# Minibinder interface notes: DUF5615 family PIN-like protein (Bacteroidota)

Target, DUF5615 family PIN-like protein: MKVVVDMCQSPLIADGLRTAGHDATHWPIIGPSNALDEEIARWAVEHDAVVPTHDLDFGDLLAASRAKGPSVIIVREEDTMPERVPGPVLQVLAQFNADLATGSLISMTSQSARVRKLPMH

Starting minibinder, the first baseline: MKSKEEYYEELVKAVNEFLKILKILEKRSGDKEIKEYKKELKDILKKPDRKEFIRLGHRILKYVKRYAPNEEILRLHHYSDLILKALGEMEAQ

Modelled complex:
């Protein structure tokens, strides 16, 4: 699956996803670090990429814009060593592939996942 | 096998490298808000807390990305990973 990891997230996420066979890129390889979240989201839609994140900014962007994409994975509160950061993202990519392909916001905790179809209303 | 004190020394080293980058960004941008982030980061040395650093590190990166070229963002991630590792090892003891 194609994935773009924004510059505020660890490049280890992109590295771990690539090792698992995904087309994952850390945003600084694509564009400048001062890119707005909207610019990253537009790039992700144009390239059919999923955006993993640890905060609500992309979810808030999707809600405000009522956009049909990109698909976003919000991993809530991870208390893990840096080398384990890709694990939860890999789990969502494996379990929710079809939902991510059709425009979804997925929020995952250690206990559950919630899927919201885009556009949000 | 490293002791808690040896990990604290690694923490100090990594935080100081992170602070050096923030000092450069503050000077180049003239943005005094970065000074406040430096103060919060120094508080991690006074009261080490991995969960608190995760939150602070995210806030700092979101703020300074407006000024930092890609190479500096990647260096901040490198030292952030070292800080998290040192804090994690200290808490495991």
């Amino acid at each position: 699956m194609k994935v773009v990891v924004d510059m505020c997230q660890s490049p280890l996420i992109a590295d771990g996803l690539r090792t698992a066979g995904h087309d994952a890129t850390h945003w600084p390889i694509i564009g400048p670090s001062n890119a707005l979240d909207e610019e990253i989201a537009r790039w992700a839609v144009e390239h059919d990429a999923v955006v993993p994140t640890h905060d609500l900014d992309f979810g808030d962007l999707l809600a405000a814009s009522r956009a049909k994409g990109p698909s976003v994975i919000i991993v809530r509160e991870e208390d893990t060593m840096p080398e384990r950061v890709p694990g939860p993202v890999l789990q969502v990519l494996a379990q929710f592939n079809a939902d991510l392909a059709t425009g979804s916001l997925i929020s995952m905790t250690s206990q559950s996942a919630r899927v919201r179809k885009l556009p949000m209303h | 096998m490293k002791s808690k004190e040896e990990y604290y020394e690694e923490l100090v080293k990594a935080v100081n490298e992170f602070l050096k980058i923030l000092k450069i960004l503050e000077k180049r941008s003239g943005d005094k808000e970065i000074k406040e982030y430096k103060k919060e980061l120094k508080d991690i040395l006074k009261k080490p807390d991995r969960k608190e650093f995760i939150r602070l590190g995210h806030r700092i990166l979101k703020y300074v990305k407006r000024y930092a070229p890609n190479e500096e963002i990647l260096r901040l991630h490198h030292y952030s990973d070292l800080i998290l590792k040192a804090l994690g090892e200290m808490e495991a003891q």

The structures on this page are computed, and so is every verdict on whether a mutation strengthens, weakens or preserves binding; nothing here has been measured.

## Helix 4 and the Pro28 to Ser33 stretch

The first design carries Lys51Glu/Asn70Tyr/Leu74Val. Lys51, on binder helix 3, lightly touches target Glu77. Asn70, on helix 4, is far busier: its side chain hydrogen-bonds to the backbone of target Pro28, Gly31 and Ser33 and to the Ser33 side chain, and it packs against Pro28 and Pro32. Leu74, one turn along, grazes target Pro11 and His26.

Upon Lys51Glu/Asn70Tyr/Leu74Val, the complex with the target is predicted to form far less readily, so the baseline stays. The model finds no dependable placement for the mutant, which leaves no new contacts to read. Tyrosine lacks asparagine's amide group and probably cannot replace its hydrogen bonds, though the three mutations are not separated here.

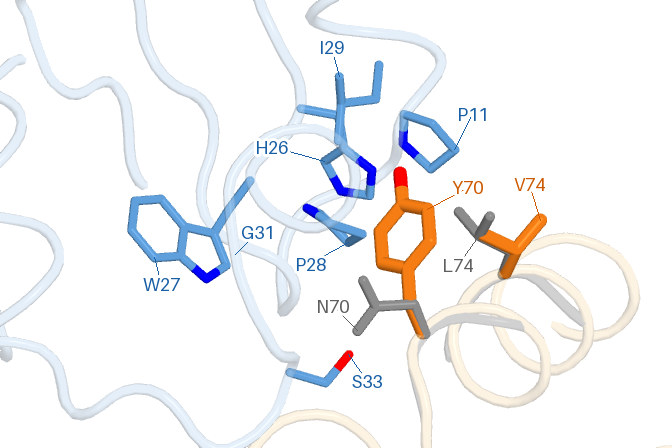
Asn70Tyr and Leu74Val laid onto the earlier design's pose, old side chains gray and new ones orange, with target Pro11, His26, Pro28, Gly31 and Ser33 among the residues in blue. The close-ups each come from a single predicted structure, whose polar contacts are dashed; the text counts only contacts that most of the models share.

Next comes Leu61Val/Pro69Asn/His77Met. Leu61, on helix 3, sits lightly beside target Cys8. Pro69, in the loop between helices 3 and 4, brushes Ser33. His77, on helix 4, hydrogen-bonds through its side chain to the backbone of target Met7 and Gln9, and packs on Gln9, Ser10 and Pro11.

Versus the baseline, Leu61Val/Pro69Asn/His77Met is predicted to bind worse, and it is not carried forward. Val61 now packs on Cys8, and Met77 rests on Cys8, Gln9 and Pro11 without the hydrogen bonds. Asn69 still only brushes Ser33. Elsewhere, binder Leu74 gains Pro28 while Lys65 loses its packing on Cys8. With gains and losses this mixed, the contacts do not single out a cause.

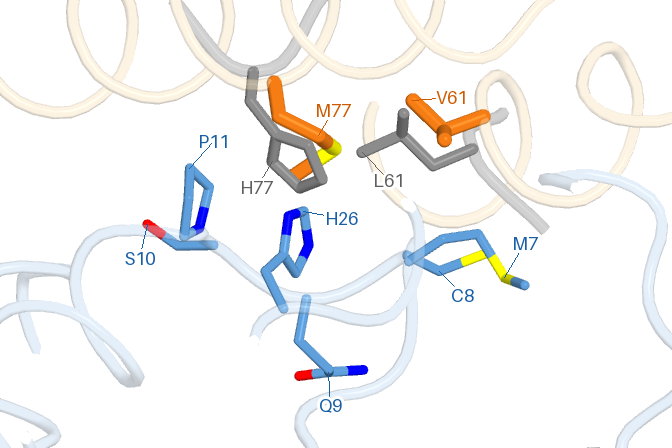
Leu61Val and His77Met, shown with target Met7, Cys8, Gln9, Ser10, Pro11 and His26.

The following design is Asn70Asp/Leu84Ala/Gly88Ala. Asn70 has the hydrogen bonds and proline packing described above. Leu84, further along helix 4, packs on target Pro82, and Gly88, near the end of that helix, has a slight contact with Met81.

Predicted affinity for Asn70Asp/Leu84Ala/Gly88Ala: severely compromised. The baseline is unchanged, and the mutant has no pose firm enough to interpret. Aspartate is close to asparagine in size, but it swaps the neutral amide for a negative charge, which may not suit this hydrogen-bonding site. Alanine also offers less surface than leucine at position 84, so the blame cannot be assigned.

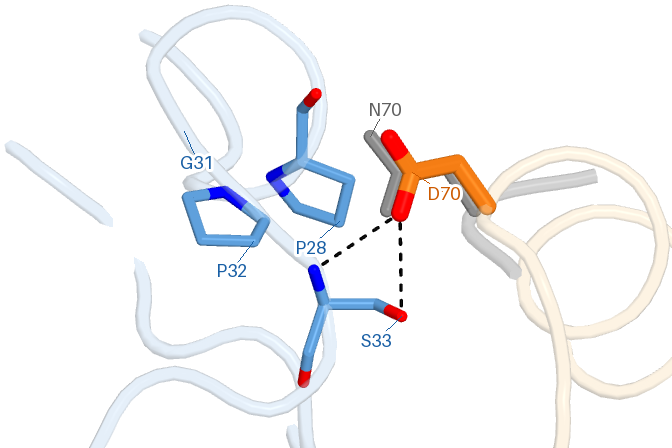
Asn70Asp beside target Pro28, Gly31, Pro32 and Ser33.

## The loop between helices 3 and 4, and position 77

Ala68His is a single mutation in the binder loop that leads into helix 4. Ala68 has only a faint contact with target Ser33.

In the Ala68His variant, recognition of the target is predicted to be much poorer, and the baseline holds. No reliable arrangement of the complex emerges. Histidine is much larger than alanine, so crowding where the loop nears the target is a plausible reason.

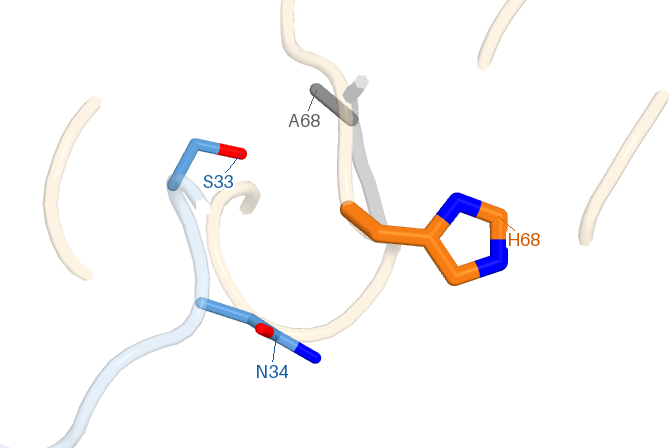
Ala68His near target Ser33 and Asn34.

His77Tyr is tested alone. The histidine it replaces is the helix 4 residue that hydrogen-bonds to the backbone of target Met7 and Gln9 and packs on Gln9, Ser10 and Pro11.

The model estimates that His77Tyr strongly diminishes binding, so His77 remains in the baseline. The mutant's position on the target is too uncertain to list contacts. Both side chains are aromatic and polar, but tyrosine is bulkier, and the space here may not accommodate it.

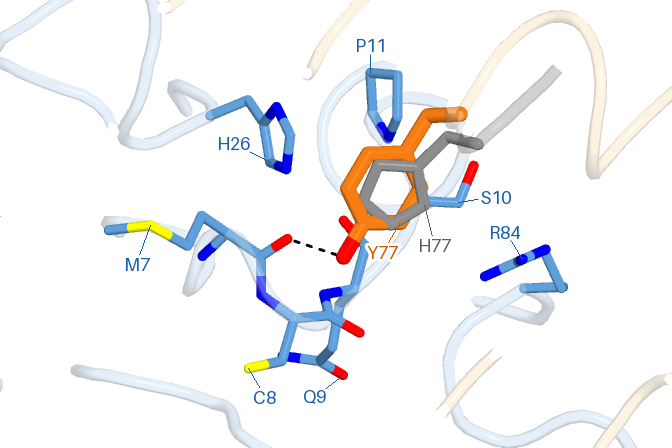
His77Tyr with target Met7, Cys8, Gln9, Ser10, Pro11, His26 and Arg84.

Lys51Pro/Leu61Lys/Ala68Leu changes two helix 3 positions and the loop. In the baseline all three contacts are light: Lys51 with target Glu77, Leu61 with Cys8 and Ala68 with Ser33.

Upon Lys51Pro/Leu61Lys/Ala68Leu, the complex is expected to form far less readily, and none of the three is kept. The prediction does not settle on a binding arrangement. Proline fits poorly within a helix, so Lys51Pro may disturb the shape of helix 3, but the other two mutations could contribute as much.

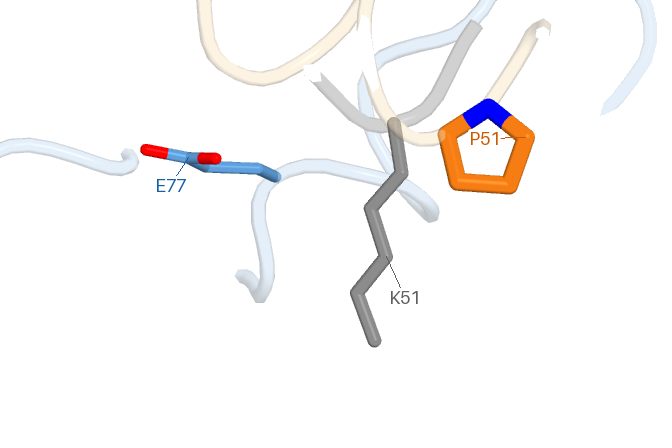
Lys51Pro and the nearby target residue Glu77.

## Charged positions along helix 3, and the far end of helix 4

Lys51Tyr/Arg66Ala/Lys85Gly touches both helices. Lys51 is lightly against target Glu77, Arg66 at the end of helix 3 lightly meets Asn34, and Lys85 on helix 4 packs on Met81.

Versus the baseline, Lys51Tyr/Arg66Ala/Lys85Gly is predicted to bind worse, and the baseline stands. Tyr51 packs on Glu78, Ala66 keeps a faint touch on Asn34, and Gly85 has no lasting contact. Binder Ile54 gains Met81 and Leu74 gains Pro28, while Arg50 no longer packs on Asp79. Glycine has no side chain with which to cover Met81, which may outweigh the gains, although the mutations are not tested apart.

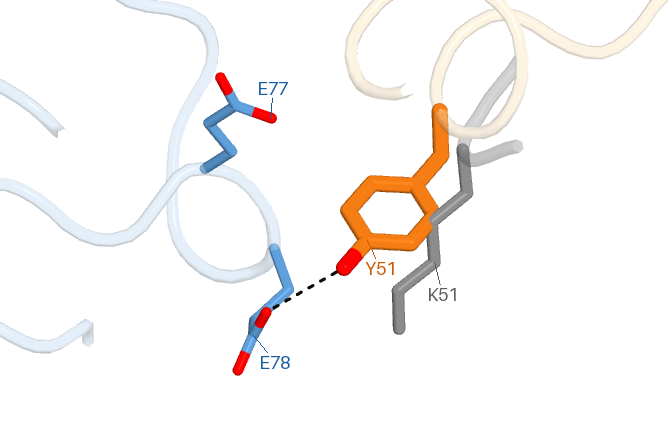
Lys51Tyr with target Glu77 and Glu78.

Lys65Gln is a single mutation on helix 3. Lys65 packs on target Met7 and Cys8 and forms a salt bridge with Asp37.

Predicted affinity for Lys65Gln: severely compromised, and Lys65 stays in the baseline. Gln65 still packs on Met7, and its backbone gains a hydrogen bond with the backbone of Asn34, but the Cys8 packing and the salt bridge are gone. Glutamine is uncharged and cannot pair with Asp37 as lysine does, which is the likely reason.

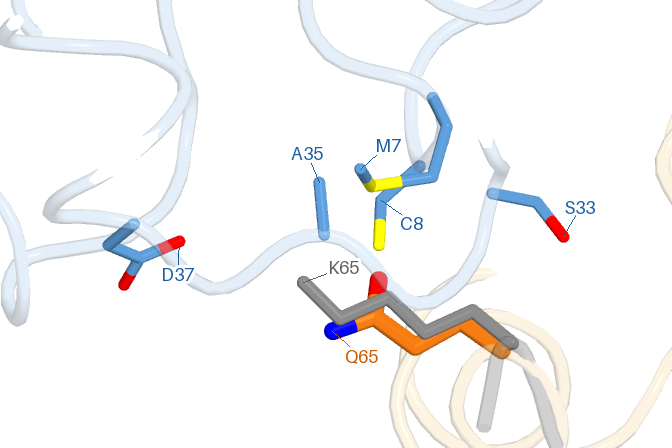
Lys65Gln with target Met7, Cys8, Ser33, Ala35 and Asp37.

Arg50Gln/Lys62Asp/Leu84Val comes next. Arg50, on helix 3, packs on target Asp79 and Thr80, forms a salt bridge with Asp79 and hydrogen-bonds to the Thr80 backbone. Lys62, on the same helix, packs on Cys8 and forms salt bridges with Asp55 and Asp57. Leu84 packs on Pro82.

In the Arg50Gln/Lys62Asp/Leu84Val variant, recognition of the target is predicted to be much poorer, and the baseline does not move. The mutant's contacts cannot be read with any confidence. Lys62Asp sets a negative charge near two target aspartates, so repulsion is a reasonable suspect within the group.

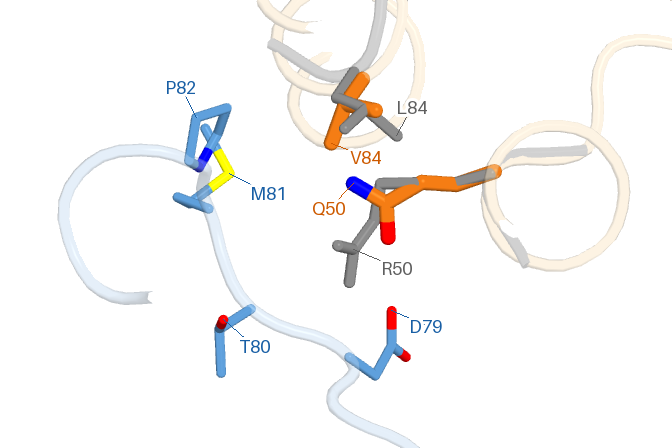
Arg50Gln and Leu84Val laid onto the earlier design's pose, with target Asp79, Thr80, Met81 and Pro82.

Leu74Lys is made alone on helix 4, where Leu74 lies lightly against target Pro11 and His26.

The model estimates that Leu74Lys strongly diminishes binding, so the leucine is retained. It offers no trustworthy view of where Lys74 goes. Replacing a greasy side chain with a charged one beside a proline probably costs more than leucine's light contacts suggest.

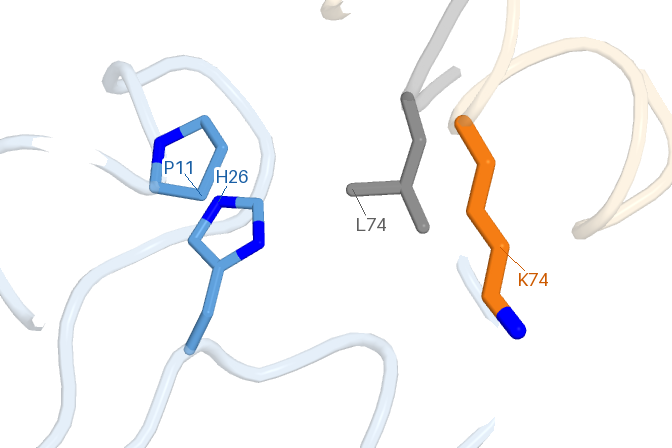
Leu74Lys with target Pro11 and His26.

Arg50Lys/Glu71Lys/Lys85Arg keeps positive charge at positions 50 and 85 and reverses the charge at 71. Arg50 has its contacts with target Asp79 and Thr80, Lys85 packs on Met81, and Glu71, on helix 4, has no steady contact with the target.

Upon Arg50Lys/Glu71Lys/Lys85Arg, the complex is predicted to form less readily, and the baseline remains. Lys50 holds on to Thr80 but loses Asp79, Lys71 still makes no steady contact, and Arg85 only skims Pro82. Binder Lys62 also gives up its packing on Cys8. Thinner coverage of Met81 may play a part, but the trio cannot be untangled.

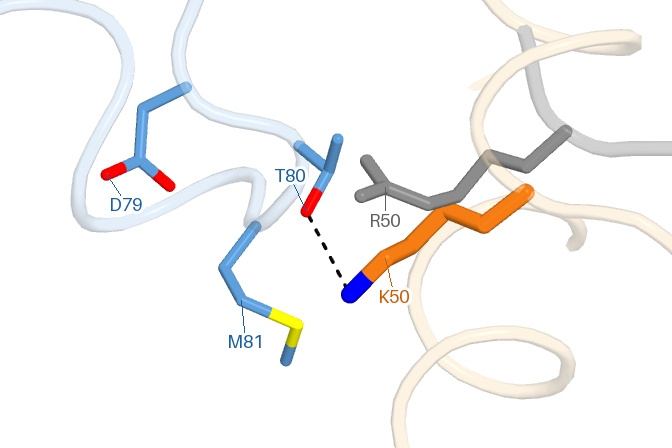
Arg50Lys with target Asp79, Thr80 and Met81.

Arg50Gln/Leu74Met/His77Tyr combines three positions already seen: Arg50 at target Asp79 and Thr80, Leu74 lightly at Pro11 and His26, and His77 on the Met7 to Pro11 stretch.

Versus the baseline, Arg50Gln/Leu74Met/His77Tyr is predicted to bind far worse, and nothing is carried forward. Again the complex lacks a well-defined arrangement. His77Tyr alone is already predicted to cause a large loss, so the bulkier Tyr77 is a likely contributor; the shares of the other two are unknown.

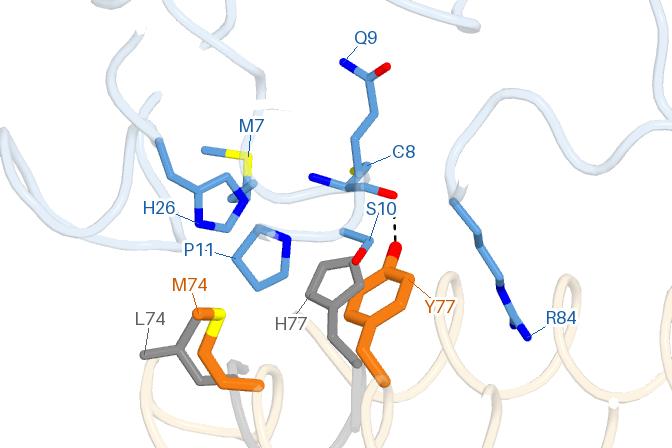
Leu74Met and His77Tyr with target Met7, Cys8, Gln9, Ser10, Pro11, His26 and Arg84.

## Position 77 and the loop, revisited

His77Leu puts a nonpolar side chain where histidine hydrogen-bonds to the backbone of target Met7 and Gln9 and packs on Gln9, Ser10 and Pro11.

Predicted affinity for His77Leu: essentially unaltered, so the baseline keeps its histidine. Leu77 packs only on Pro11. Elsewhere, binder His58 gains packing on Asp55, Leu61 gains Cys8, and the Lys65 backbone gains a hydrogen bond to Ser33. These additions may make up for the lost hydrogen bonds.

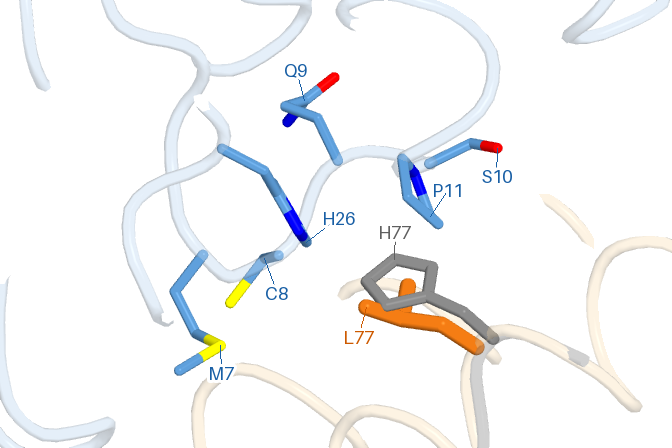
His77Leu with target Met7, Cys8, Gln9, Ser10, Pro11 and His26.

Ala68Met returns to the loop, where Ala68 makes its faint contact with target Ser33.

In the Ala68Met variant, recognition of the target is predicted to be poorer, and Ala68 stays. The backbone of Met68 forms a hydrogen bond to Ser33, but the new side chain finds no partner on the target. The contacts alone do not explain the loss; the larger side chain may simply be awkward in this loop.

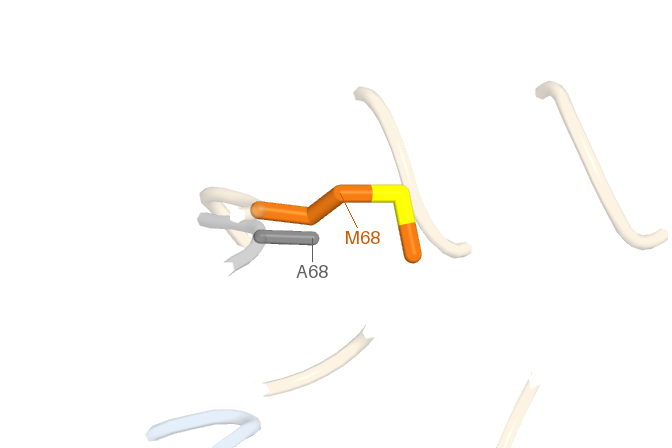
Ala68Met, with no target residue close enough to be drawn.

## The basic row on helix 3, and Asp81

Arg50Asn/Lys62Glu/Lys85Met replaces three positively charged residues. Arg50 engages target Asp79 and Thr80, Lys62 packs on Cys8 and bridges to Asp55 and Asp57, and Lys85 packs on Met81.

The model estimates that Arg50Asn/Lys62Glu/Lys85Met strongly diminishes binding, leaving the baseline as it was. The mutant cannot be placed on the target with assurance. Glu62 would bring negative charge towards Asp55 and Asp57, a likely source of repulsion, though the other changes may matter too.

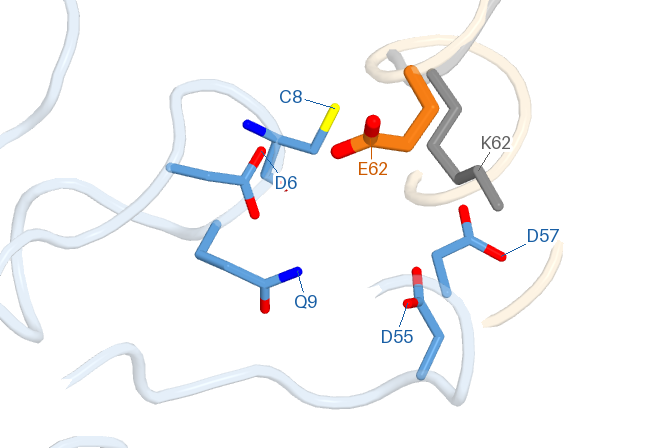
Lys62Glu laid onto the earlier design's pose, with target Asp6, Cys8, Gln9, Asp55 and Asp57.

Arg50Lys/Lys65Arg/Ala68Tyr preserves the charge at two helix 3 positions and enlarges the loop residue. Arg50 sits at target Asp79 and Thr80, Lys65 packs on Met7 and Cys8 and pairs with Asp37, and Ala68 lightly touches Ser33.

Upon Arg50Lys/Lys65Arg/Ala68Tyr, the complex is predicted to form far less readily, and the baseline persists. No contact pattern can be relied on. Because the charges are kept, the bulk of Tyr68 is a natural suspect, but the grouping leaves this open.

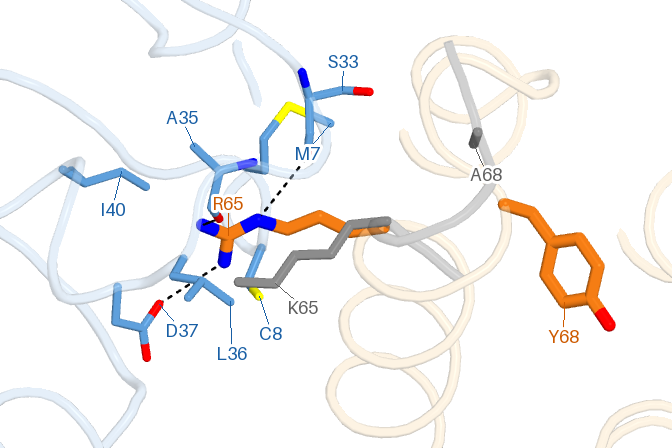
Lys65Arg and Ala68Tyr with target Met7, Cys8, Ser33, Ala35, Leu36, Asp37 and Ile40.

Arg66Met/Asp81Val/Glu89His spans the end of helix 3 and the second half of helix 4. Arg66 lightly touches target Asn34, Asp81 packs on Leu12 and Pro82, and Glu89 is faintly in contact with Met81.

Versus the baseline, Arg66Met/Asp81Val/Glu89His is predicted to bind far worse, and all three are dropped. The modelled complex is too uncertain to describe. The modest starting contacts do not account for so large a loss, and no one mutation can be singled out.

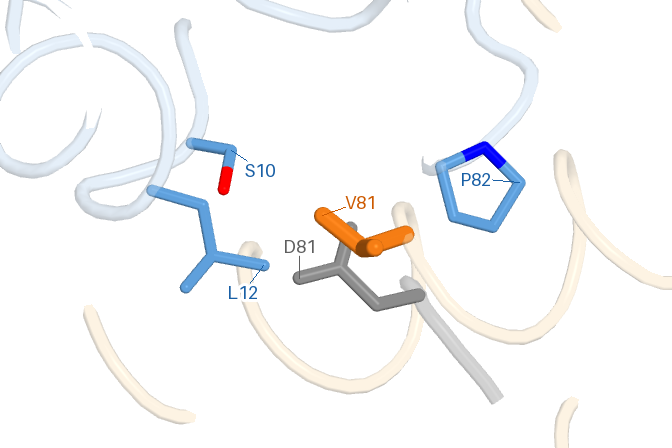
Asp81Val with target Ser10, Leu12 and Pro82.

## Cys8 and the Thr80 to Glu83 rim

Leu61Phe is a single mutation in the middle of helix 3, where Leu61 only lightly meets target Cys8.

Predicted affinity for Leu61Phe: greatly improved. Phe61 is carried forward, and the design becomes the new baseline. Phe61 packs on Cys8, while Arg50 gives up its packing on Asp79. Phenylalanine's larger aromatic surface probably covers Cys8 more fully than leucine does.

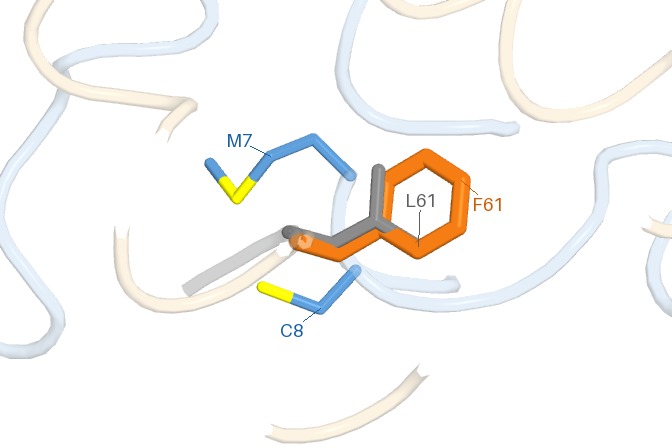
Leu61Phe with target Met7 and Cys8.

Arg50Tyr/His58Arg/Leu84Val is built on the Phe61 baseline. There, Arg50 packs on target Met81, His58 on helix 3 packs on and hydrogen-bonds to His54, and Leu84 packs on Pro82.

In the Arg50Tyr/His58Arg/Leu84Val variant, recognition of the target is predicted to be better, and all three mutations join Phe61 in the baseline. The Tyr50 side chain hydrogen-bonds to the backbone of Thr80 and Met81; the residue also hydrogen-bonds to Thr80 itself and packs on Met81. Arg58 still packs on His54, and Val84 moves its packing to Met81. Binder Ile54 gains Thr80, and Lys85 gains packing on Pro82 and a salt bridge with Glu83. Tyrosine can both pack and hydrogen-bond, which may suit this rim, but the gain belongs to the trio.

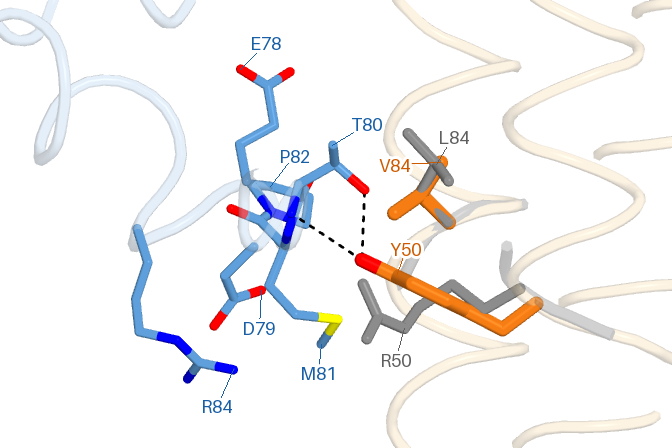
Arg50Tyr and Leu84Val with target Glu78, Asp79, Thr80, Met81, Pro82 and Arg84.

## The overall best design

The overall best design is the starting minibinder with Arg50Tyr/His58Arg/Leu61Phe/Leu84Val. It is predicted to bind far better than the start.

Best design: MKSKEEYYEELVKAVNEFLKILKILEKRSGDKEIKEYKKELKDILKKPDYKEFIRLGRRIFKYVKRYAPNEEILRLHHYSDLIVKALGEMEAQ

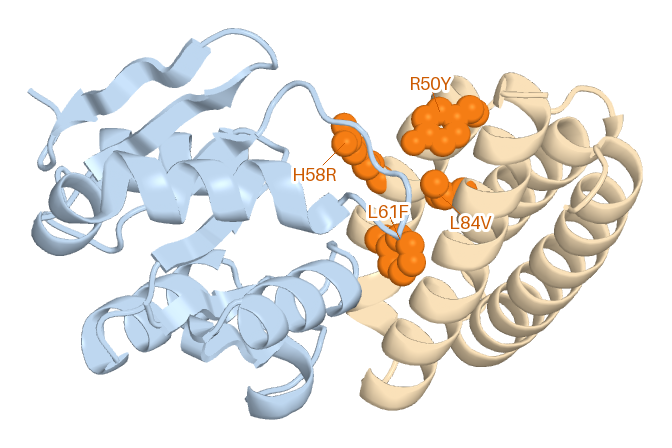
The whole complex, target pale blue and binder pale orange, with the side chains that differ from the start as orange spheres.

## What this target wants from a binder

The predictions favor a binder that sets two helices against the target, each with its own work. On helix 3, position 61 wants a large aromatic side chain against Cys8; Leu61Phe is the clearest single gain. Position 65 wants lysine, which packs on Met7 and Cys8 and pairs with Asp37, and losing its charge is costly. Position 62 is best kept positive near Asp55 and Asp57; acidic replacements appear only in poor groups, so that lesson is likely rather than proven. At position 50, tyrosine is favored alongside His58Arg and Leu84Val, but its own share is unknown.

On helix 4, Asn70 has the richest set of hydrogen bonds, to Pro28, Gly31 and Ser33, and both groups that replace it fare badly. Position 74 should stay greasy: lysine alone is harmful, and the valine and methionine tests are clouded by their companions. Position 77 accepts histidine or leucine about equally, but not tyrosine. Lys85 can reach Glu83, and valine at 84 is compatible with the best design.

The predictions advise against enlarging Ala68, since both histidine and methionine weaken predicted binding on their own. They also counsel care with negative charge near the target's acidic residues. Glu89 of the best design still lies close to Glu83, a pairing of like charges that no design here tests alone.